Scientist: A helical surface rich in charged and polar side chains is comfortable in water, so a binder must repay the cost of displacing that water. That is the problem with our target, a UrcA family protein from Sphingobium.

The target sequence is: MLKTSLTGVALAALLLPIAATARTSNGDVLVTGEYRGETRSMTVALRDLDLRQDRAVNRAESRIRYAVKQVCDINSARELYEQRDYKACYDPAMDSAQNDLDQRISIARAT

The starting nanobody is: DVQLVESGGGLVQPGGSLRLSCAASESVFGFFKKAWYRQGPGEQRELVAVISYSGNTNYADSVKGRFTISRDNAKNMVYLLMSNLRPEDTAVYYCNRIYSTPWGQGTQVTVSS

Modelled complex:
Amino acid sequence: MLKTSLTGVALAALLLPIAATARTSNGDVLVTGEYRGETRSMTVALRDLDLRQDRAVNRAESRIRYAVKQVCDINSARELYEQRDYKACYDPAMDSAQNDLDQRISIARAT
Amino acid sequence: DVQLVESGGGLVQPGGSLRLSCAASESVFGFFKKAWYRQGPGEQRELVAVISYSGNTNYADSVKGRFTISRDNAKNMVYLLMSNLRPEDTAVYYCNRIYSTPWGQGTQVTVSS
Repeated sequence: MLKTSLTGVALAALLLPIAATARTSNGDVLVTGEYRGETRSMTVALRDLDLRQDRAVNRAESRIRYAVKQVCDINSARELYEQRDYKACYDPAMDSAQNDLDQRISIARAT
Repeated sequence: DVQLVESGGGLVQPGGSLRLSCAASESVFGFFKKAWYRQGPGEQRELVAVISYSGNTNYADSVKGRFTISRDNAKNMVYLLMSNLRPEDTAVYYCNRIYSTPWGQGTQVTVSS
């Protein structure tokens, strides 16, 4: 009977959820924004900040806010339709970066 | 520096409603997660509700379905609408960022049975 081609081993690619959280392990945060279908990214350095300290958390938040503004490229455009498109980039990018920062703060303060 | 001002507390009968407001003086407060906390007599401060910049919310089990947190990012305002209030909701309510100090003076909510 027909039992030869049993090499169904190419399954590994299917199993990869592309939930590749592009989080660096060395303390940097990758900020990613999508504006009108174009994706931009910027790395935010946090290695110099002791996240056990509130002052350092405030500085990290300021760096992240700057990076989100850069990757969403608002460029001082102030027309209503540009503001809506900017918000559609800014809000998800900010939430994602805040979640990453929250996790890093939690790790730093658990030790 | 952030100056937090809570308001809208008061005396209310069980089953009543109140809306608390939280105003911040500056932009740093206005773009990260915000939370309402409360501290009852002789109790530790506990987290009540959290809202992300984009409006995603989470609630303590004790208030789910009765409390609603919201925010207006343009005005740097955070709100807590409290409905169906119970005596155990009596506390001083505070707003803050999740990982930040200092605390404001809070606003007293008293639910009198």

Colleague: All structures and binding effects here are computed, not measured. Numbering runs sequentially along each chain, without an antibody scheme, and changes always refer to the binder. The starting nanobody cannot be placed reliably on the target.

Scientist: True or false: with F31W, in CDR1, predicted binding falls below the starting design's.

Colleague: False; it is about the same. Neither ring gives a trustworthy binding arrangement, so there are no contacts to interpret, and Phe31 stays.

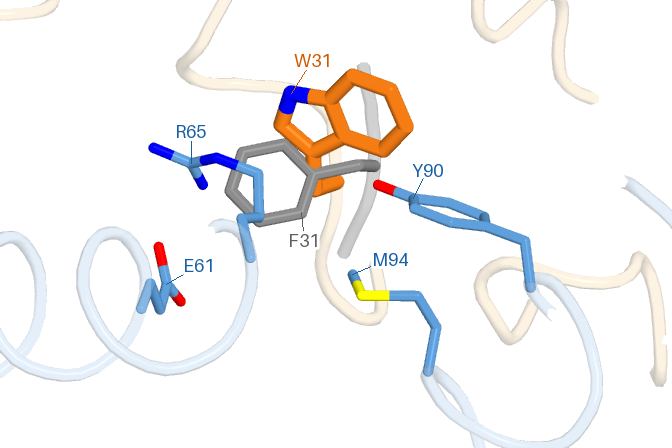
F31W beside target Glu61, Arg65, Tyr90 and Met94, with the old side chain gray, the new one orange and target residues blue. Only one of the repeated predictions is pictured each time, with dashes for its possible hydrogen bonds; a bond that most other predictions lack is treated as absent in the text.

Scientist: How does S54I, in CDR2, alter the interaction?

Colleague: The predicted interaction is diminished. Isoleucine replaces a small hydroxyl side chain with branched hydrocarbon, but the placement remains uncertain, so contacts cannot explain the loss. Ser54 stays.

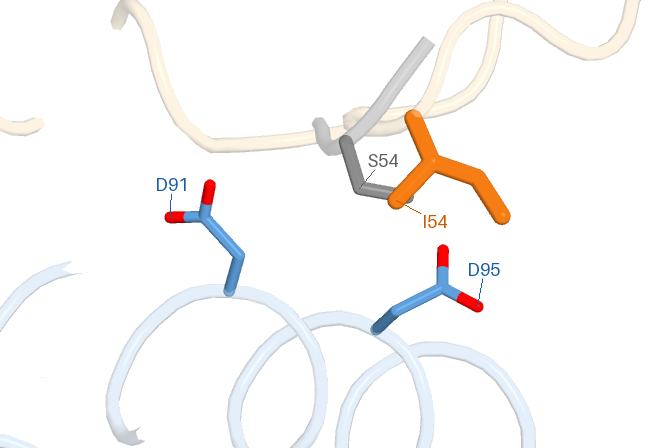
S54I with target Asp91 and Asp95.

Scientist: Where does P102R, in CDR3, rank against the best design so far?

Colleague: Above it in predicted binding, so it is carried forward. A credible complex now appears, with binder Arg102 just brushing target Asp54. Positive charge may suit that acidic neighbor, or removing proline may free the loop; so faint a contact cannot decide it.

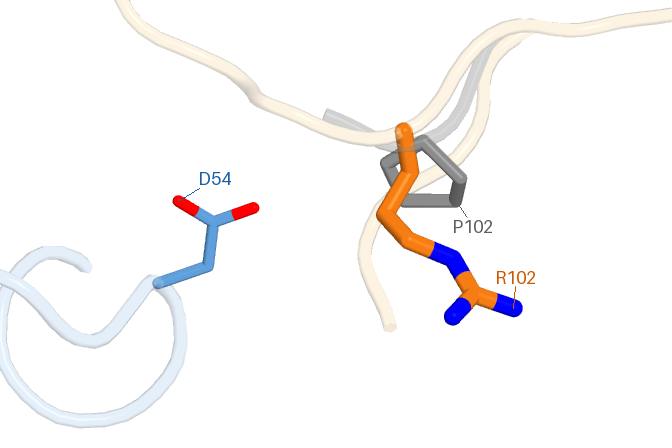
P102R with target Asp54, the old binder laid onto the new pose.

Scientist: Does the R102E mutant gain or lose affinity?

Colleague: Neither; predicted affinity is about unchanged. Binder Glu102 makes a backbone hydrogen bond to target Asp54 but brings like charges together. Elsewhere contacts rearrange, with binder Arg97 gaining a salt bridge to target Glu61. Since either charge serves, proline's removal may have been what mattered. Arg102 stays.

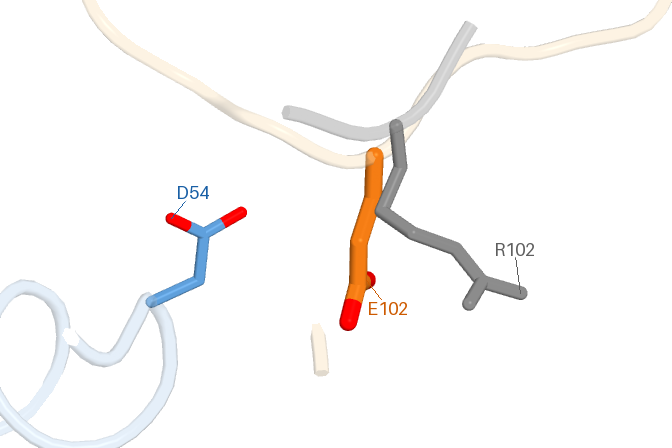
R102E with target Asp54.

Scientist: Would S54T be worth keeping?

Colleague: No, predicted binding declines. Binder Ser54 hydrogen-bonds to target Asp95 through both backbone and side chain, whereas the threonine mutant has no reliable placement. Threonine retains a hydroxyl but, like isoleucine, branches near the backbone, which suggests that space is tight.

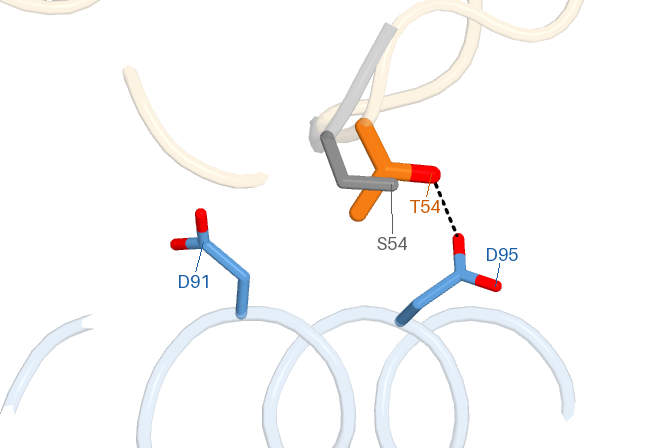
S54T with target Asp91 and Asp95.

Scientist: Could Y99W, in CDR3, boost binding?

Colleague: Yes, a boost is predicted, making this the best design so far. Binder Tyr99 rests against target Asp102, Ile105 and Ser106, with a backbone hydrogen bond to Arg109. Tryptophan keeps all that and adds a hydrogen bond to Asp102, so its broad ring and NH donor plausibly suit this partly polar patch. Binder Ser52 also gains a hydrogen bond to target Asp95.

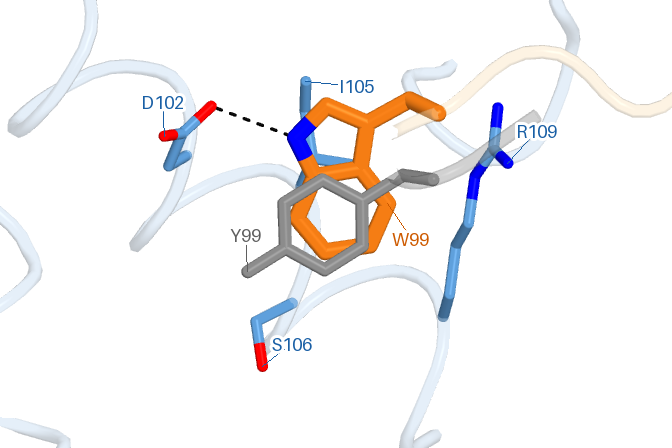
Y99W with target Asp102, Ile105, Ser106 and Arg109.

Scientist: True or false: F31R is expected to bind less well than the best design so far.

Colleague: False; it is predicted to bind about as well. Binder Phe31 lies against target Glu61, Ile64, Met94 and Gln98. Arginine keeps the Met94 contact and a backbone hydrogen bond to Glu61, and adds a hydrogen bond to Tyr90, but presses against the like-charged Arg65. Gains and costs seem to cancel, and Phe31 stays.

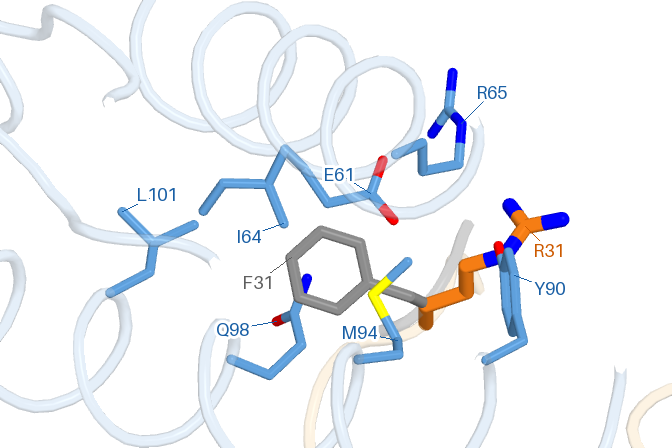
F31R with target Glu61, Ile64, Arg65, Tyr90, Met94, Gln98 and Leu101.

Scientist: What does G30R/Y53F/N58T, spanning CDR1 and CDR2, do to the interaction?

Colleague: The predicted interaction is greatly enhanced, and all three changes are carried forward. Binder Gly30 only grazed target Glu61 and Arg65; Arg30 has no lasting contact, nor does either residue at binder position 58. Phe53, like the tyrosine, sits against target Tyr90, Asp91 and Met94, with a backbone hydrogen bond to Asp95.

The binder also repositions. Its Phe31 leaves target Glu61 and Met94 and makes a backbone hydrogen bond to Gln98, while its Arg97 forms a salt bridge with Glu61. That may explain the gain, but no single change can take the credit.

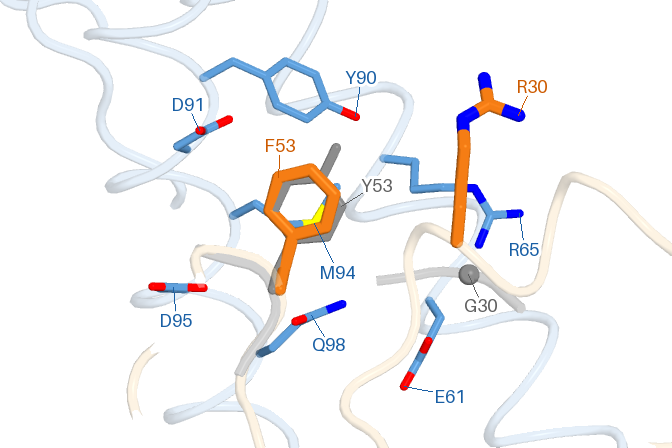
Y53F and G30R with target Glu61, Arg65, Tyr90, Asp91, Met94, Asp95 and Gln98.

Scientist: How should T101R, in CDR3, be ranked?

Colleague: Far below the best design so far in predicted binding. Binder Thr101 nestles against target Asp54, hydrogen-bonding through backbone and side chain. Arginine instead reaches the backbone of target Arg109, the binder moves, and its Arg97 salt bridge disappears. A short hydroxyl side chain apparently fits Asp54 better than a long positive one.

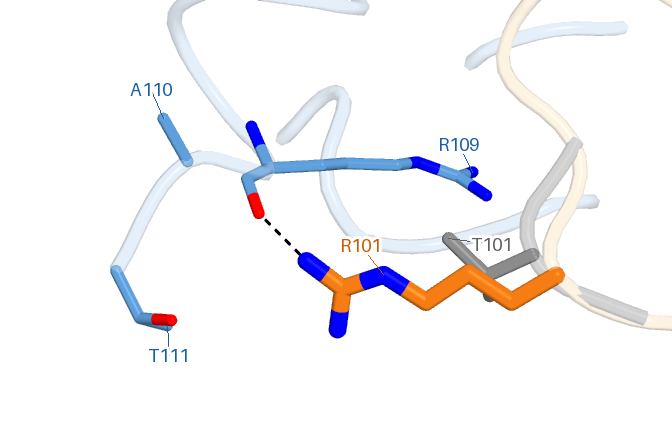
T101R with target Arg109, Ala110 and Thr111, the old binder laid onto the new pose.

Scientist: Does F53V gain or lose affinity?

Colleague: It loses a great deal of predicted affinity. Valine keeps the contact with target Met94 and the backbone hydrogen bond to Asp95, but no longer reaches Tyr90 or Asp91. Hydrophobicity alone seems insufficient without a ring's reach.

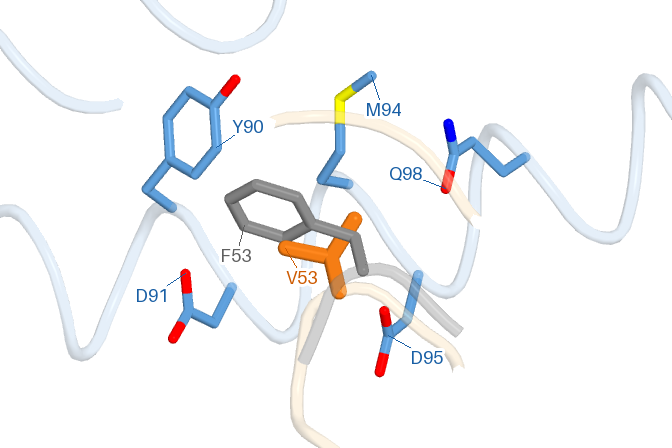
F53V with target Tyr90, Asp91, Met94, Asp95 and Gln98.

Scientist: Is K34M/W99Y/R102P worth adopting?

Colleague: No, predicted binding declines sharply, and the binder sits differently. Its Tyr99 lacks tryptophan's hydrogen bond to target Asp102 and its packing with Ser106 and Arg109. Binder position 34 makes no persistent contact either way, and Pro102 skims target Asp54 as arginine did. Undoing two earlier gains probably hurts, but the effects cannot be separated.

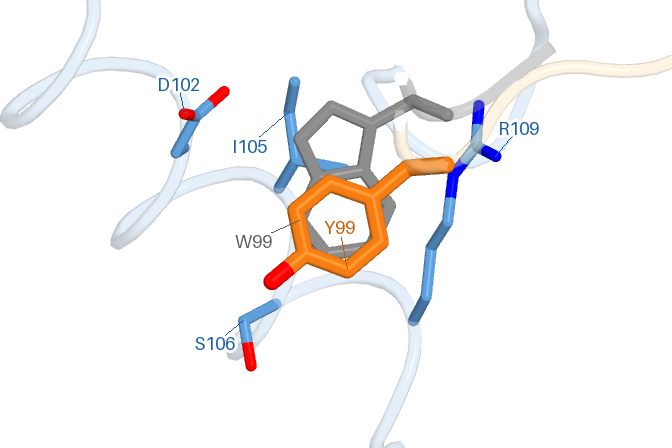
W99Y with target Asp102, Ile105, Ser106 and Arg109.

Scientist: Could W99F strengthen binding?

Colleague: No, it is predicted to reduce it. Phenylalanine still meets target Asp102, Ile105 and Ser106, but cannot donate the hydrogen bond to Asp102 and loses packing against Arg109. The binder resettles, and its Arg97 exchanges target Glu61 for Asp54. This supports a need for tryptophan's size and donor.

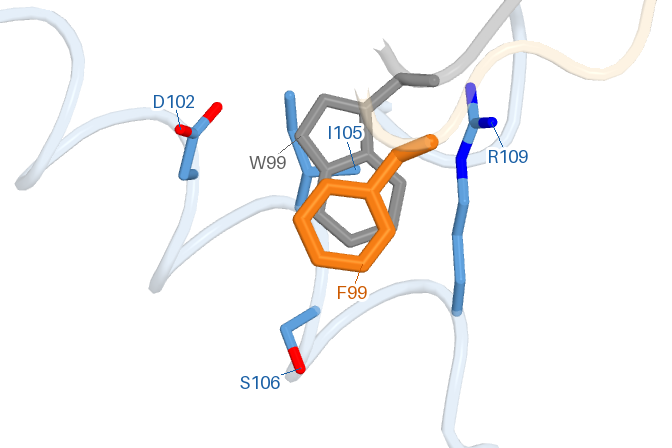
W99F with target Asp102, Ile105, Ser106 and Arg109.

Scientist: True or false: F32H/S52R/R97D weakens predicted binding.

Colleague: True, and severely; no dependable complex remains. Binder Phe32 lay against target Glu61, Ser52 hydrogen-bonded to Asp95, and Arg97 engaged Asn58 and Glu61. Aspartate could repel Glu61 and arginine could crowd Asp95, but any of the changes may contribute.

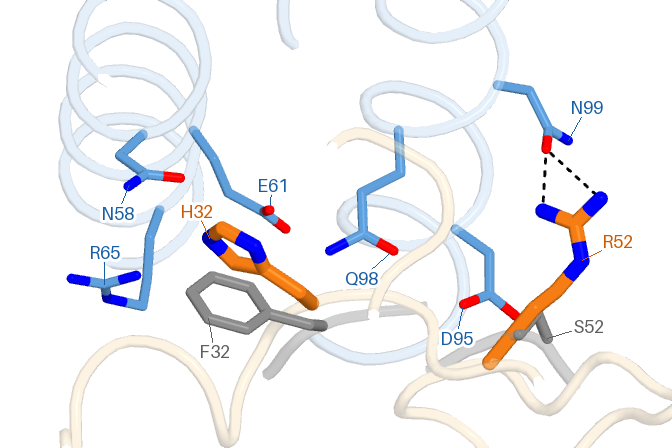
F32H and S52R with target Asn58, Glu61, Arg65, Asp95, Gln98 and Asn99.

Scientist: How does S54D/R97M/W99F affect the interaction?

Colleague: The predicted interaction is greatly diminished, and the binder's position becomes uncertain. Aspartate would put negative charge beside target Asp95, methionine cannot form a salt bridge with Glu61, and phenylalanine lacks the donor for Asp102. W99F alone costs less, so the other changes probably add harm, in unknown shares.

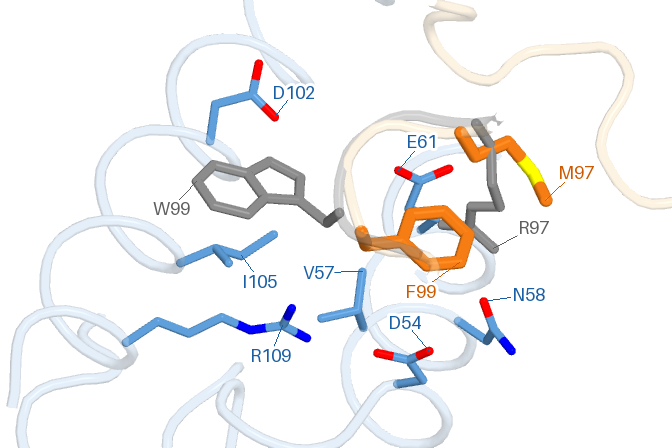
W99F and R97M with target Asp54, Val57, Asn58, Glu61, Asp102, Ile105 and Arg109, the mutant laid onto the earlier design's pose.

Scientist: Where does F32L, in CDR1, rank?

Colleague: Far below the best design so far in predicted binding. Leucine still touches target Glu61 and adds Gln98, but the binder shifts. Its Arg97 loses target Asn58 and Glu61, and its Thr101 loses the backbone hydrogen bond to Asp54. A new salt bridge from binder Arg102 to Asp54 does not compensate. The ring may hold CDR3 in position.

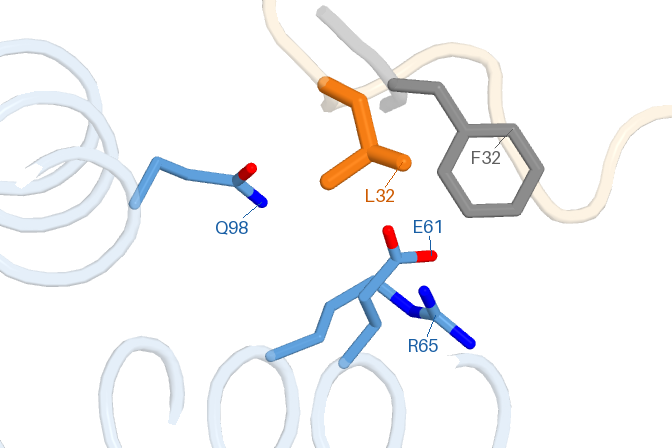
F32L with target Glu61, Arg65 and Gln98.

Scientist: Does R30G/F53Y/W99Y gain or lose affinity?

Colleague: Predicted affinity drops steeply. Binder Gly30 again grazes target Glu61 and Arg65, Tyr53 loses Asp91, and Tyr99 loses Ile105, Arg109 and the hydrogen bond to Asp102. As the binder moves, its Phe31 returns to target Glu61 and its Ser52 releases Asp95. These reversions come together, so their individual costs are unclear.

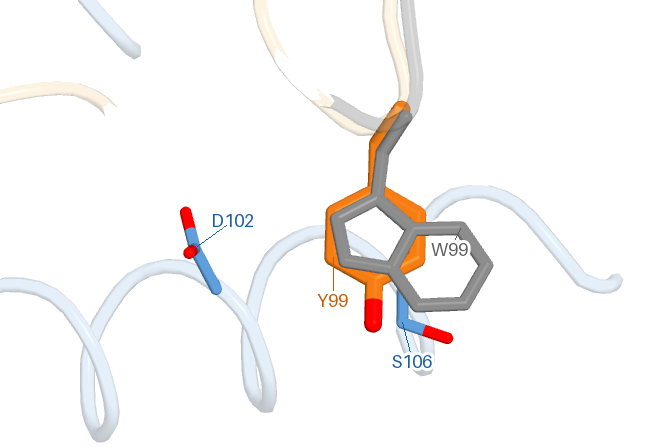
W99Y with target Asp102 and Ser106, the old binder laid onto the new pose.

Scientist: Would F31I be worth keeping?

Colleague: No, predicted binding declines greatly. Isoleucine still touches target Arg65, but the binder reorients and the backbone hydrogen bond to Gln98 goes. Tryptophan and arginine were tolerated here in earlier designs, so the trouble may be branching near the backbone, or the loss of a flat group.

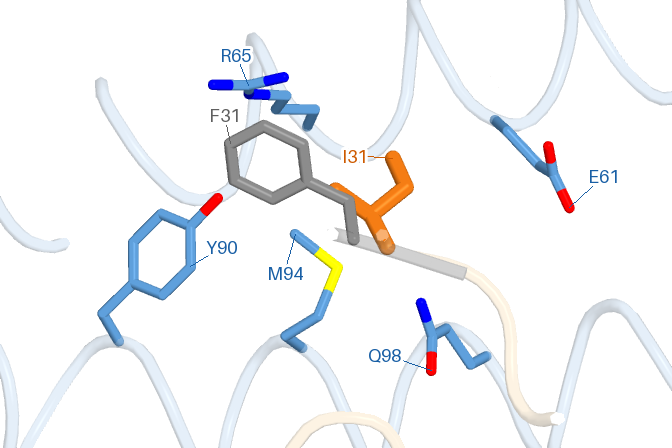
F31I with target Glu61, Arg65, Tyr90, Met94 and Gln98.

Scientist: Which design is best overall?

Colleague: The one carrying G30R/Y53F/N58T/Y99W/P102R. It is predicted to bind far better than the start, with a confidently modelled interface.

Its sequence is: DVQLVESGGGLVQPGGSLRLSCAASESVFRFFKKAWYRQGPGEQRELVAVISFSGNTTYADSVKGRFTISRDNAKNMVYLLMSNLRPEDTAVYYCNRIWSTRWGQGTQVTVSS

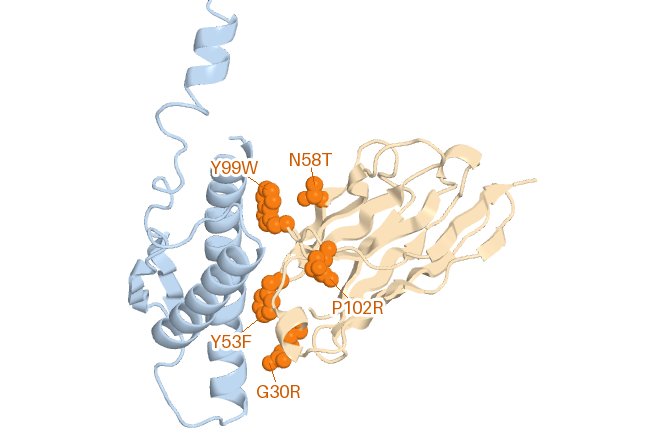
The whole final complex, with the target pale blue, the binder pale orange and side chains that differ from the start as orange spheres.

Scientist: What does this target want from a binder?

Colleague: The predictions favor aromatic rings supported by well-placed donors. The binder's Trp99 covers the target's Asp102, Ile105, Ser106 and Arg109, and its Phe53 spans Tyr90, Asp91 and Met94. In CDR1, Phe31 meets target Arg65 and Phe32 meets Glu61.

Small hydroxyl side chains suit the target's aspartates: binder Ser52 and Ser54 at Asp95, and Thr101 at Asp54. Binder Arg97 supplies positive charge to target Glu61, as Lys33 does to Asp102, though Lys33 is never varied and Ser52 and Arg97 change only in combinations.

The predictions disfavor aliphatic replacements at binder positions 31, 32 and 53, smaller rings at 99, branching at 54 and arginine at 101. Position 102 accepts either charge but fares worse with proline. Acidic side chains facing target Glu61 or Asp95 also look risky, on less direct evidence.